# Minibinder mutations against a Fervidobacterium Asp23/Gls24 family envelope stress response protein

Target sequence: MKFQGTCGEIEVTEKALKKIVYYALTELSDRLNVAAKNWLQKVLNVFSSEESNVVINEDEASITVDLYVAIGYGINIPETFAMLKEKIIESFKKHLALENVEVNMHVTEVK

Starting binder: GKEYDVVKVIVYLDGKIVVEPPEGVEVPEKFAKFIERLKNLSFADIIKILKQENVKSILEVADDGNLALPITLELN

Predicted complex (target, then binder):
Amino acid sequence: MKFQGTCGEIEVTEKALKKIVYYALTELSDRLNVAAKNWLQKVLNVFSSEESNVVINEDEASITVDLYVAIGYGINIPETFAMLKEKIIESFKKHLALENVEVNMHVTEVK
Amino acid sequence: GKEYDVVKVIVYLDGKIVVEPPEGVEVPEKFAKFIERLKNLSFADIIKILKQENVKSILEVADDGNLALPITLELN
Repeated sequence: MKFQGTCGEIEVTEKALKKIVYYALTELSDRLNVAAKNWLQKVLNVFSSEESNVVINEDEASITVDLYVAIGYGINIPETFAMLKEKIIESFKKHLALENVEVNMHVTEVK
Repeated sequence: GKEYDVVKVIVYLDGKIVVEPPEGVEVPEKFAKFIERLKNLSFADIIKILKQENVKSILEVADDGNLALPITLELN
């Protein structure tokens, strides 16, 4: 992804974009109840080992983040997913001044 | 090549800034002031300034896993 100005240009690699997502989720962990925190730790372990569970599609001024996660008992799915989305969007705005961020959650497995 | 004539500045996403001039060379005052200005800014504001200052760089994952934006300032 490239951030172009009048004279300069800053490129952000796809790997760096995925790392921003990873950091956003690690920061969220402190605001979750125990069940949701444990679930999020499992999600983060998968992200760090495979990266295929985070898909980023980019345009000049926007990104779409697709997260593929398994869910289980003991978490409030609507609430937890809303918190994840909000945190990711906040992080891209905070770090990159990127306003056009769409986050989609996809459930791959229910345990 | 040109690393002998440059000050390398690495800006990390967490706000840490590392300055690496050539051995035995002091950082010129204009660059020191520029670097000091960056220390007081958010990462998004730093990117905005670098775009205005005709800086080209790539935000990437460094060897330690941190997000880093390496900048090269030519001593001329």

None of these binders has been made or tested; all structures and binding effects are predictions.

## 1. Positions 13, 56 and 67

Leu13 to His changes a binder loop residue touching target Tyr23 and His95. Lys56 to Gln, in strand 3, replaces a faint contact with target Glu9. Leu67 to Trp, in strand 4, enlarges a residue resting on target Ala16, Lys19, Ile20 and Tyr23.

The mutant is predicted to bind worse than the start, which remains the running best. Its placement is uncertain, though tryptophan may crowd the target helix.

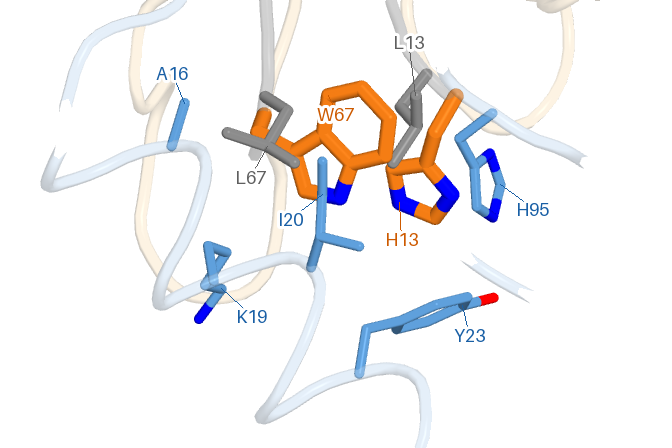
Leu67 to Trp and Leu13 to His near target Ile20, Tyr23 and His95, with old side chains gray, new ones orange and target residues blue. Here and below, any dashes link polar atoms that lie close in one sampled model; the discussion ignores those that don't recur across predictions.

## 2. Positions 44, 48 and 56

Ala44 to Trp and Lys48 to Ile alter binder helix 2, alongside Lys56 to Arg. Ala44 touches target Ala97 and shares a backbone hydrogen bond with His95; Lys48 has no lasting contact, and Lys56 grazes target Glu9.

Together they are expected to enhance affinity greatly, and become the running best. Trp44 lies against target Ile20 and His95, Ile48 brushes Lys94, His95 and Ala97, and Arg56 forms a salt bridge with Glu9. Binder Lys51 loses its target Gly5 and Gly8 contacts but hydrogen-bonds to the Leu96 backbone. Added burial and charge pairing may both help.

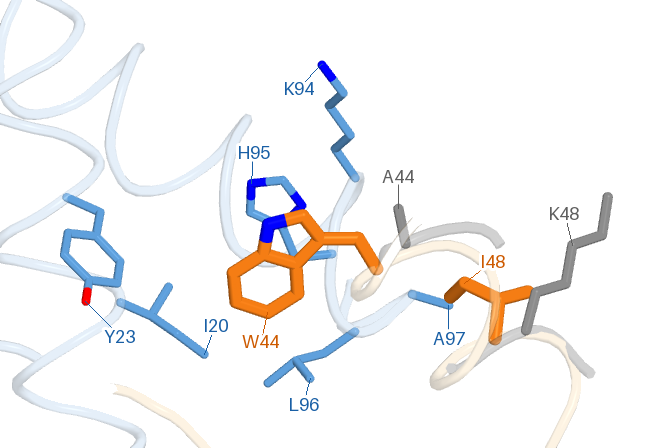
Ala44 to Trp and Lys48 to Ile near target Ile20, His95 and Ala97, with the old binder overlaid on the new pose.

## 3. Positions 48 and 59

Ile48 to Tyr enlarges the light contact near target His95. Leu59 to Val shortens a strand 3 residue that touches target Val12 and makes backbone hydrogen bonds with Glu11 and Thr13.

This mutant is predicted to bind much worse and is dropped. No reliable complex emerges; valine may reach too little of the target, or tyrosine may be too bulky.

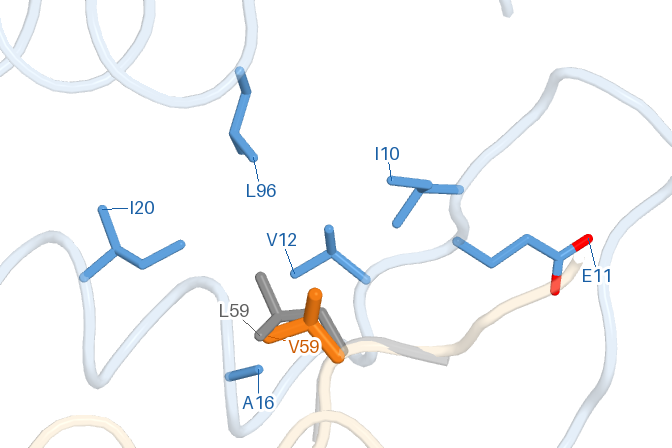
Leu59 to Val near target Val12, Ala16 and Ile20.

## 4. Positions 55, 56 and 59

Val55 to Lys, Arg56 to Tyr and Leu59 to Ile all change strand 3. The old residues provide, respectively, backbone pairing with target Glu9, the salt bridge to it, and contact with Val12.

They are expected to reduce affinity sharply, so mutant 2 stays. The binding mode is unresolved, but tyrosine cannot supply arginine's charge.

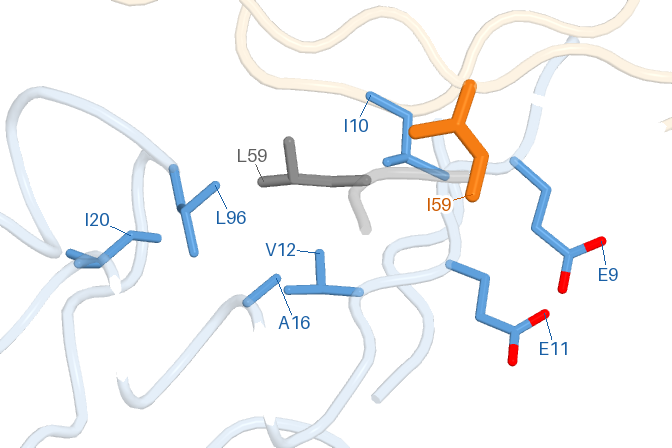
Leu59 to Ile near target Val12 and Ile20, overlaid on the earlier design's pose.

## 5. Positions 50, 56 and 57

Leu50 to Ile reshapes helix 2's contact with target Ile10. Arg56 to Lys changes target Glu9's partner, and Ser57 to Asp alters a residue backbone-paired with target Glu9 and Glu11.

The result is predicted to bind far worse and is discarded. It has no dependable pose; aspartate may be unwelcome beside an acidic strand.

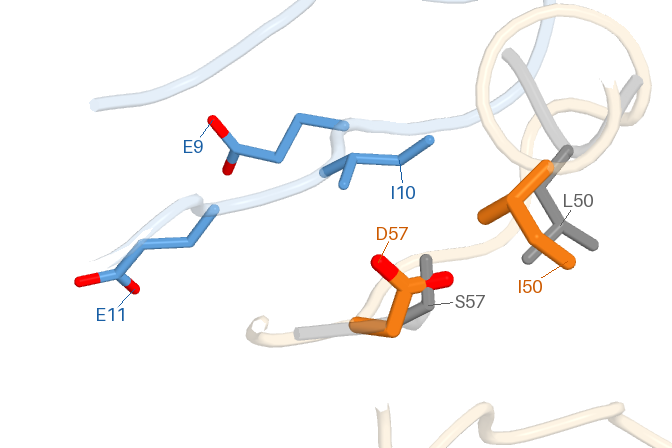
Ser57 to Asp and Leu50 to Ile beside target Glu9, Ile10 and Glu11.

## 6. Positions 50, 55 and 67

Leu50 to Phe, Val55 to Phe and Leu67 to Phe replace residues meeting target Ile10, Glu9 and the Ala16–Tyr23 helix face, respectively.

The rings are expected to reduce affinity greatly and are not kept. Crowding is plausible, though the model cannot place this mutant confidently.

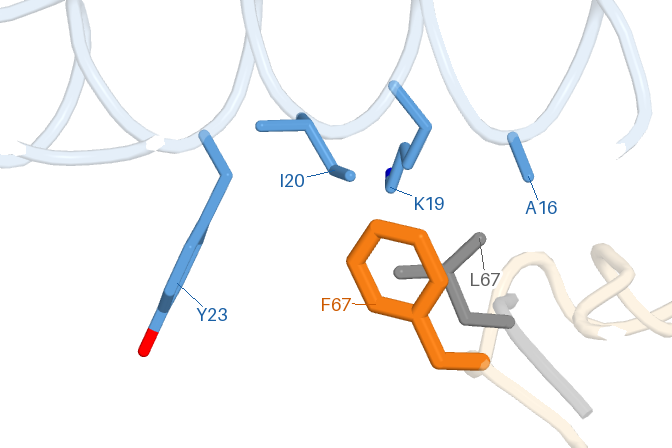
Leu67 to Phe near target Ala16, Lys19, Ile20 and Tyr23.

## 7. Positions 47, 59 and 67

Ile47 to Met changes a helix 2 residue grazing target Ile10, His95 and Leu96. Leu59 to Asp and Leu67 to Phe replace contacts with target Val12 and the helix around Lys19.

Predicted to bind much worse, this mutant leaves the running best unchanged. Its pose is uncertain, but burying a charge beside target Val12 would probably be costly.

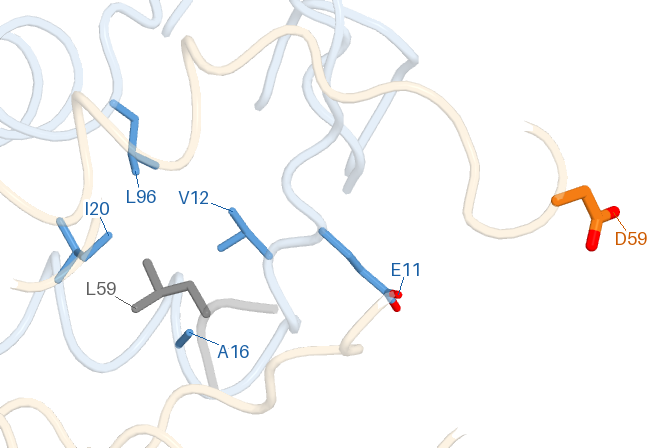
Leu59 to Asp near target Val12, Ile20 and Leu96, overlaid on the earlier design's pose.

## 8. Positions 44 and 51

Trp44 to Leu shrinks the residue covering target Ile20 and His95. Lys51 to Ser shortens the helix 2 residue reaching target Phe3 and the Leu96 backbone.

The pair is expected to reduce affinity steeply and is set aside. No clear pose results, perhaps because the smaller side chains cannot span these gaps.

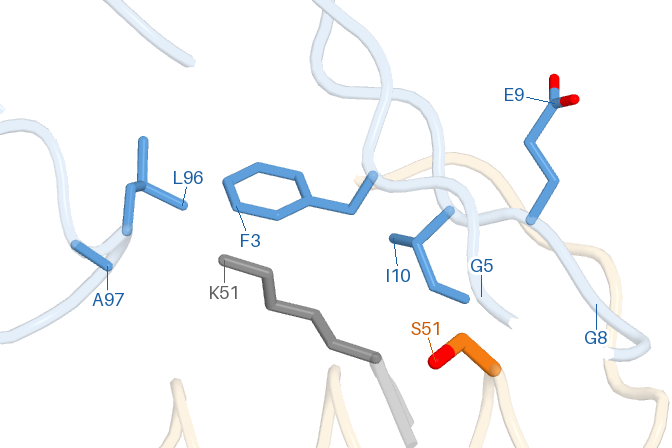
Lys51 to Ser near target Phe3 and Leu96.

## 9. Positions 55, 56 and 59

Val55 to Ala and Arg56 to Val change both binder partners of target Glu9, while Leu59 to Met changes that of target Val12.

This combination is predicted to bind far worse, and mutant 2 stands. Backbone pairing survives and Met59 adds target Ala16. However, the salt bridge disappears, and binder Lys51 leaves target Phe3 and Leu96 for the Gly5–Gly8 loop. Those losses may outweigh the gains.

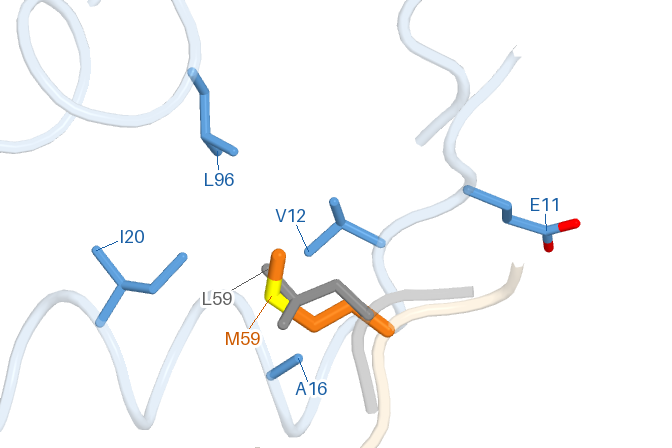
Leu59 to Met near target Val12 and Ala16.

## 10. Positions 57 and 58

Ser57 to Ala and Ile58 to Met sit mid-strand, where Ser57 pairs with the backbone of target Glu9 and Glu11, and Ile58 touches Glu11.

The mutant is predicted to bind better and becomes the running best. Ala57 keeps the pairing and Met58 also reaches target Thr13, although binder Glu53 loses a backbone bond to target Gly8. Alanine may suit nearby target Ile10 better than a hydroxyl does.

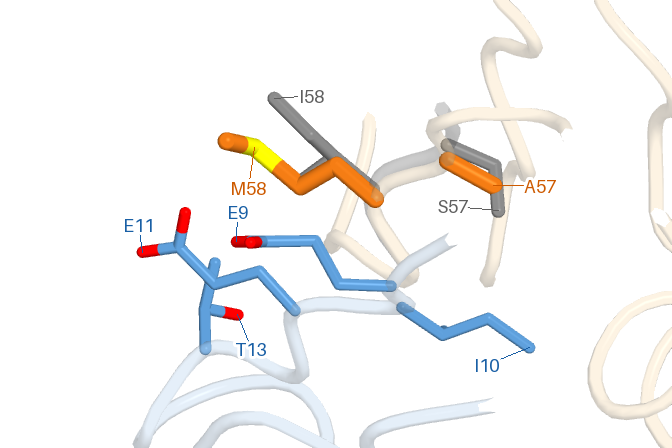
Ser57 to Ala and Ile58 to Met along target Glu9 to Thr13.

## 11. Positions 59 and 67

Leu59 to Asn and Leu67 to Met replace leucines that both touch target Ala16, with Leu59 also on Val12 and Leu67 on Lys19 and Tyr23.

Both are dropped, as together they are expected to reduce affinity greatly. The placement is unreliable; polar asparagine probably suits this hydrophobic patch poorly.

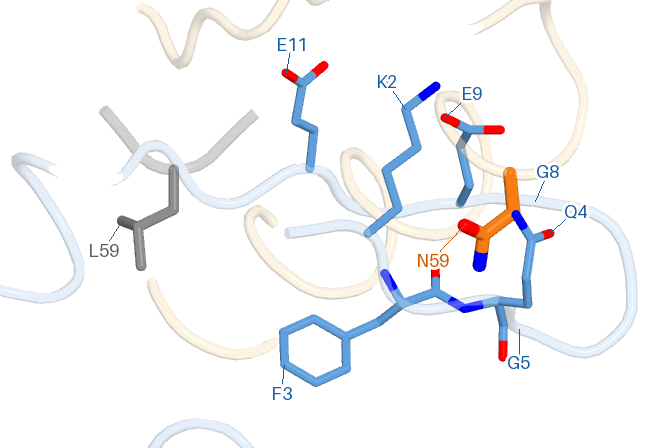
Leu59 to Asn with target Phe3, Glu9 and Glu11, overlaid on the earlier design's pose.

## 12. Positions 4, 58 and 70

Tyr4 to Asp, in a loop, and Pro70 to Ile, in strand 4, change residues without persistent target contacts. Met58 to Leu alters the contact with target Glu11 and Thr13.

These mutations are expected to enhance affinity and form the new running best. Asp4 and Ile70 make no lasting contact, Leu58 retains only target Glu11, and Leu59 loses target Ala16. The contacts do not explain the gain.

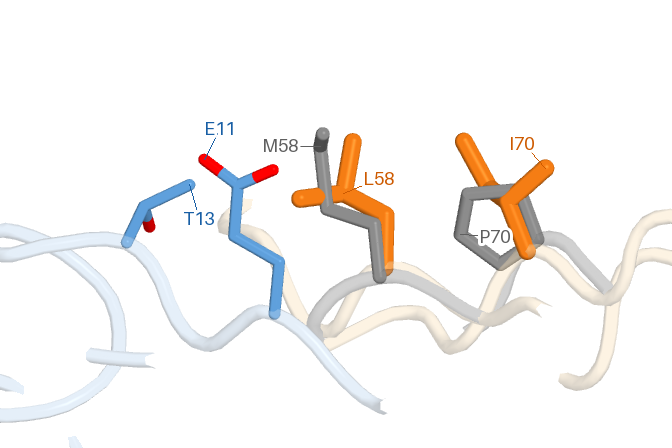
Met58 to Leu and Pro70 to Ile, with target Glu11 and Thr13.

## 13. Positions 60 and 67

Glu60 to Asp shortens a strand 3 residue skimming target Thr13 and Ala16. Leu67 to Thr changes the contact with target Ala16, Lys19 and Tyr23.

The mutant is predicted to bind much worse and is not retained. Asp60 hydrogen-bonds to target Thr13 and Thr67 to Tyr23, but position 67's packing vanishes, as do bonds from binder Gly65 to target Lys19 and binder Asn66 to target Tyr23. The new bonds apparently cannot compensate.

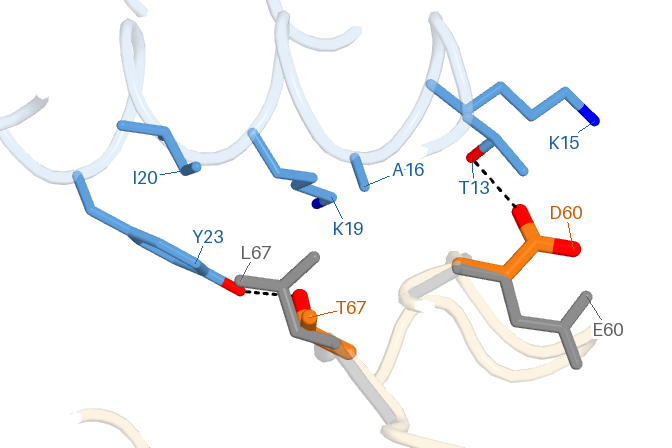
Leu67 to Thr and Glu60 to Asp near target Thr13, Lys19 and Tyr23.

## 14. Positions 55, 57 and 61

Val55 to Pro and Ala57 to Gly alter residues paired with the target strand, where Ala57 also touches Ile10. Val61 to Glu replaces a strand 3 contact with target Lys15.

The set is expected to reduce affinity sharply, leaving mutant 12 in place. Glu61 gains a salt bridge to target Lys19, but Pro55, lacking an amide hydrogen, loses the Glu9 bond, and Gly57 loses Ile10 packing. The strand pairing probably suffers.

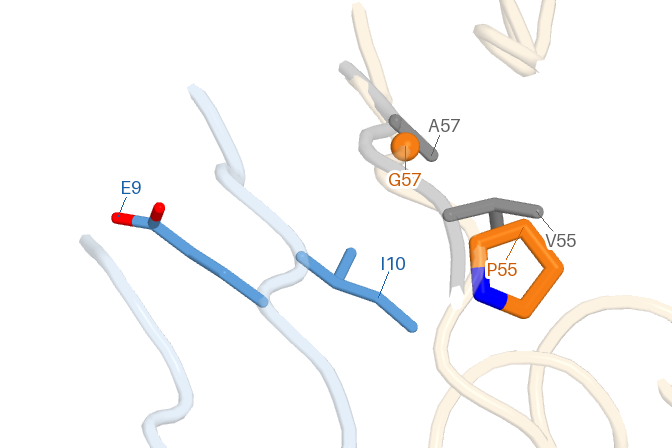
Ala57 to Gly and Val55 to Pro beside target Glu9 and Ile10.

## 15. Positions 55, 59 and 66

Val55 to Ala and Leu59 to Phe change the partners of target Glu9 and Val12. Asn66 to Asp alters a strand 4 residue hydrogen-bonded to target Tyr23.

This mutant is predicted to bind far worse and is dropped. Asp66 keeps its bond and Phe59 adds target Ile20 and Leu96. Yet Ala55 loses backbone pairing, Ile48 loses target Leu96, and Leu67 loses target Tyr23. The ring may displace its neighbors.

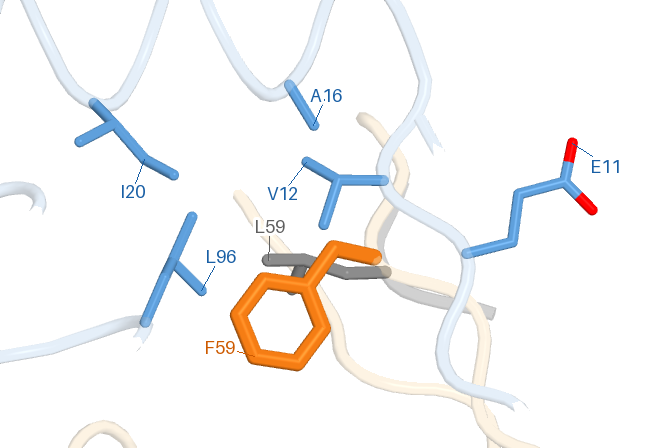
Leu59 to Phe near target Val12, Ile20 and Leu96.

## 16. Positions 51, 58 and 60

Lys51 to Val replaces the residue reaching target Phe3 and Leu96. Leu58 to Ile and Glu60 to Asp change a contact with target Glu11 and a faint one with Thr13 and Ala16.

The changes are expected to reduce affinity and are not kept. Val51 touches target Ile10 instead, Ile58 only grazes Glu11 and Thr13, and Asp60 hydrogen-bonds to Thr13. Losing lysine's reach may contribute.

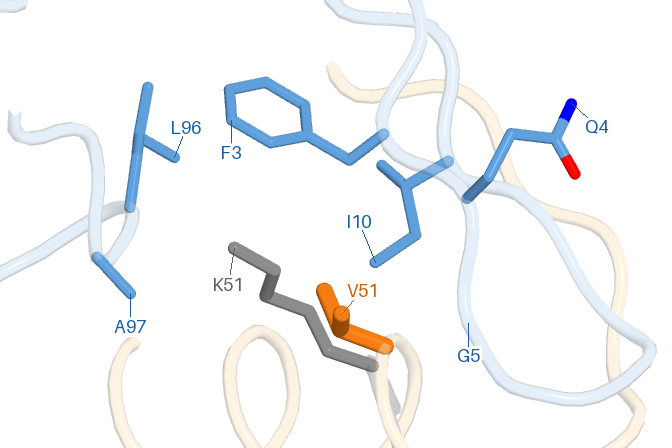
Lys51 to Val near target Phe3, Ile10 and Leu96.

## What the predictions favor

Mutant 12 is the overall best, predicted to bind far better than the start through a confidently modelled interface. It carries Asp4, Trp44, Ile48, Arg56, Ala57, Leu58 and Ile70.

Final binder: GKEDDVVKVIVYLDGKIVVEPPEGVEVPEKFAKFIERLKNLSFWDIIIILKQENVRALLEVADDGNLALIITLELN

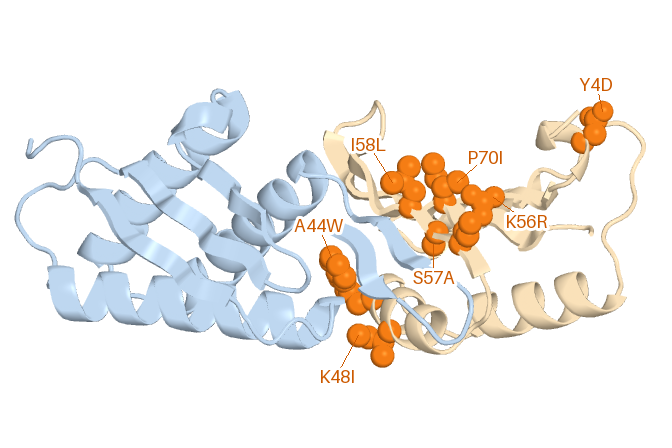
The final complex, with the target pale blue, the binder pale orange and side chains differing from the start as orange spheres.

Because mutations always come in groups, individual preferences are inferences. The predictions favor binder residues 55, 57 and 59 pairing with the backbone of target Glu9, Glu11 and Thr13. That strand appears to suit valine at 55, arginine at 56 for Glu9, small nonpolar alanine at 57, and leucines at 58 and 59.

On helix 2, they favor a large aromatic at 44 over target Ile20 and His95, aliphatic residues at 48 and 50 against target Leu96 and Ile10, and lysine at 51 reaching target Phe3 and the Leu96 backbone. Leucine at 67 covers the target helix, supported by hydrogen bonds from binder Gly65 and Asn66.

Every mutant replacing binder Val55, Leu59 or Leu67 is predicted to bind worse. The predictions argue against proline or glycine in the paired strand, and against trading hydrophobic packing for isolated polar contacts.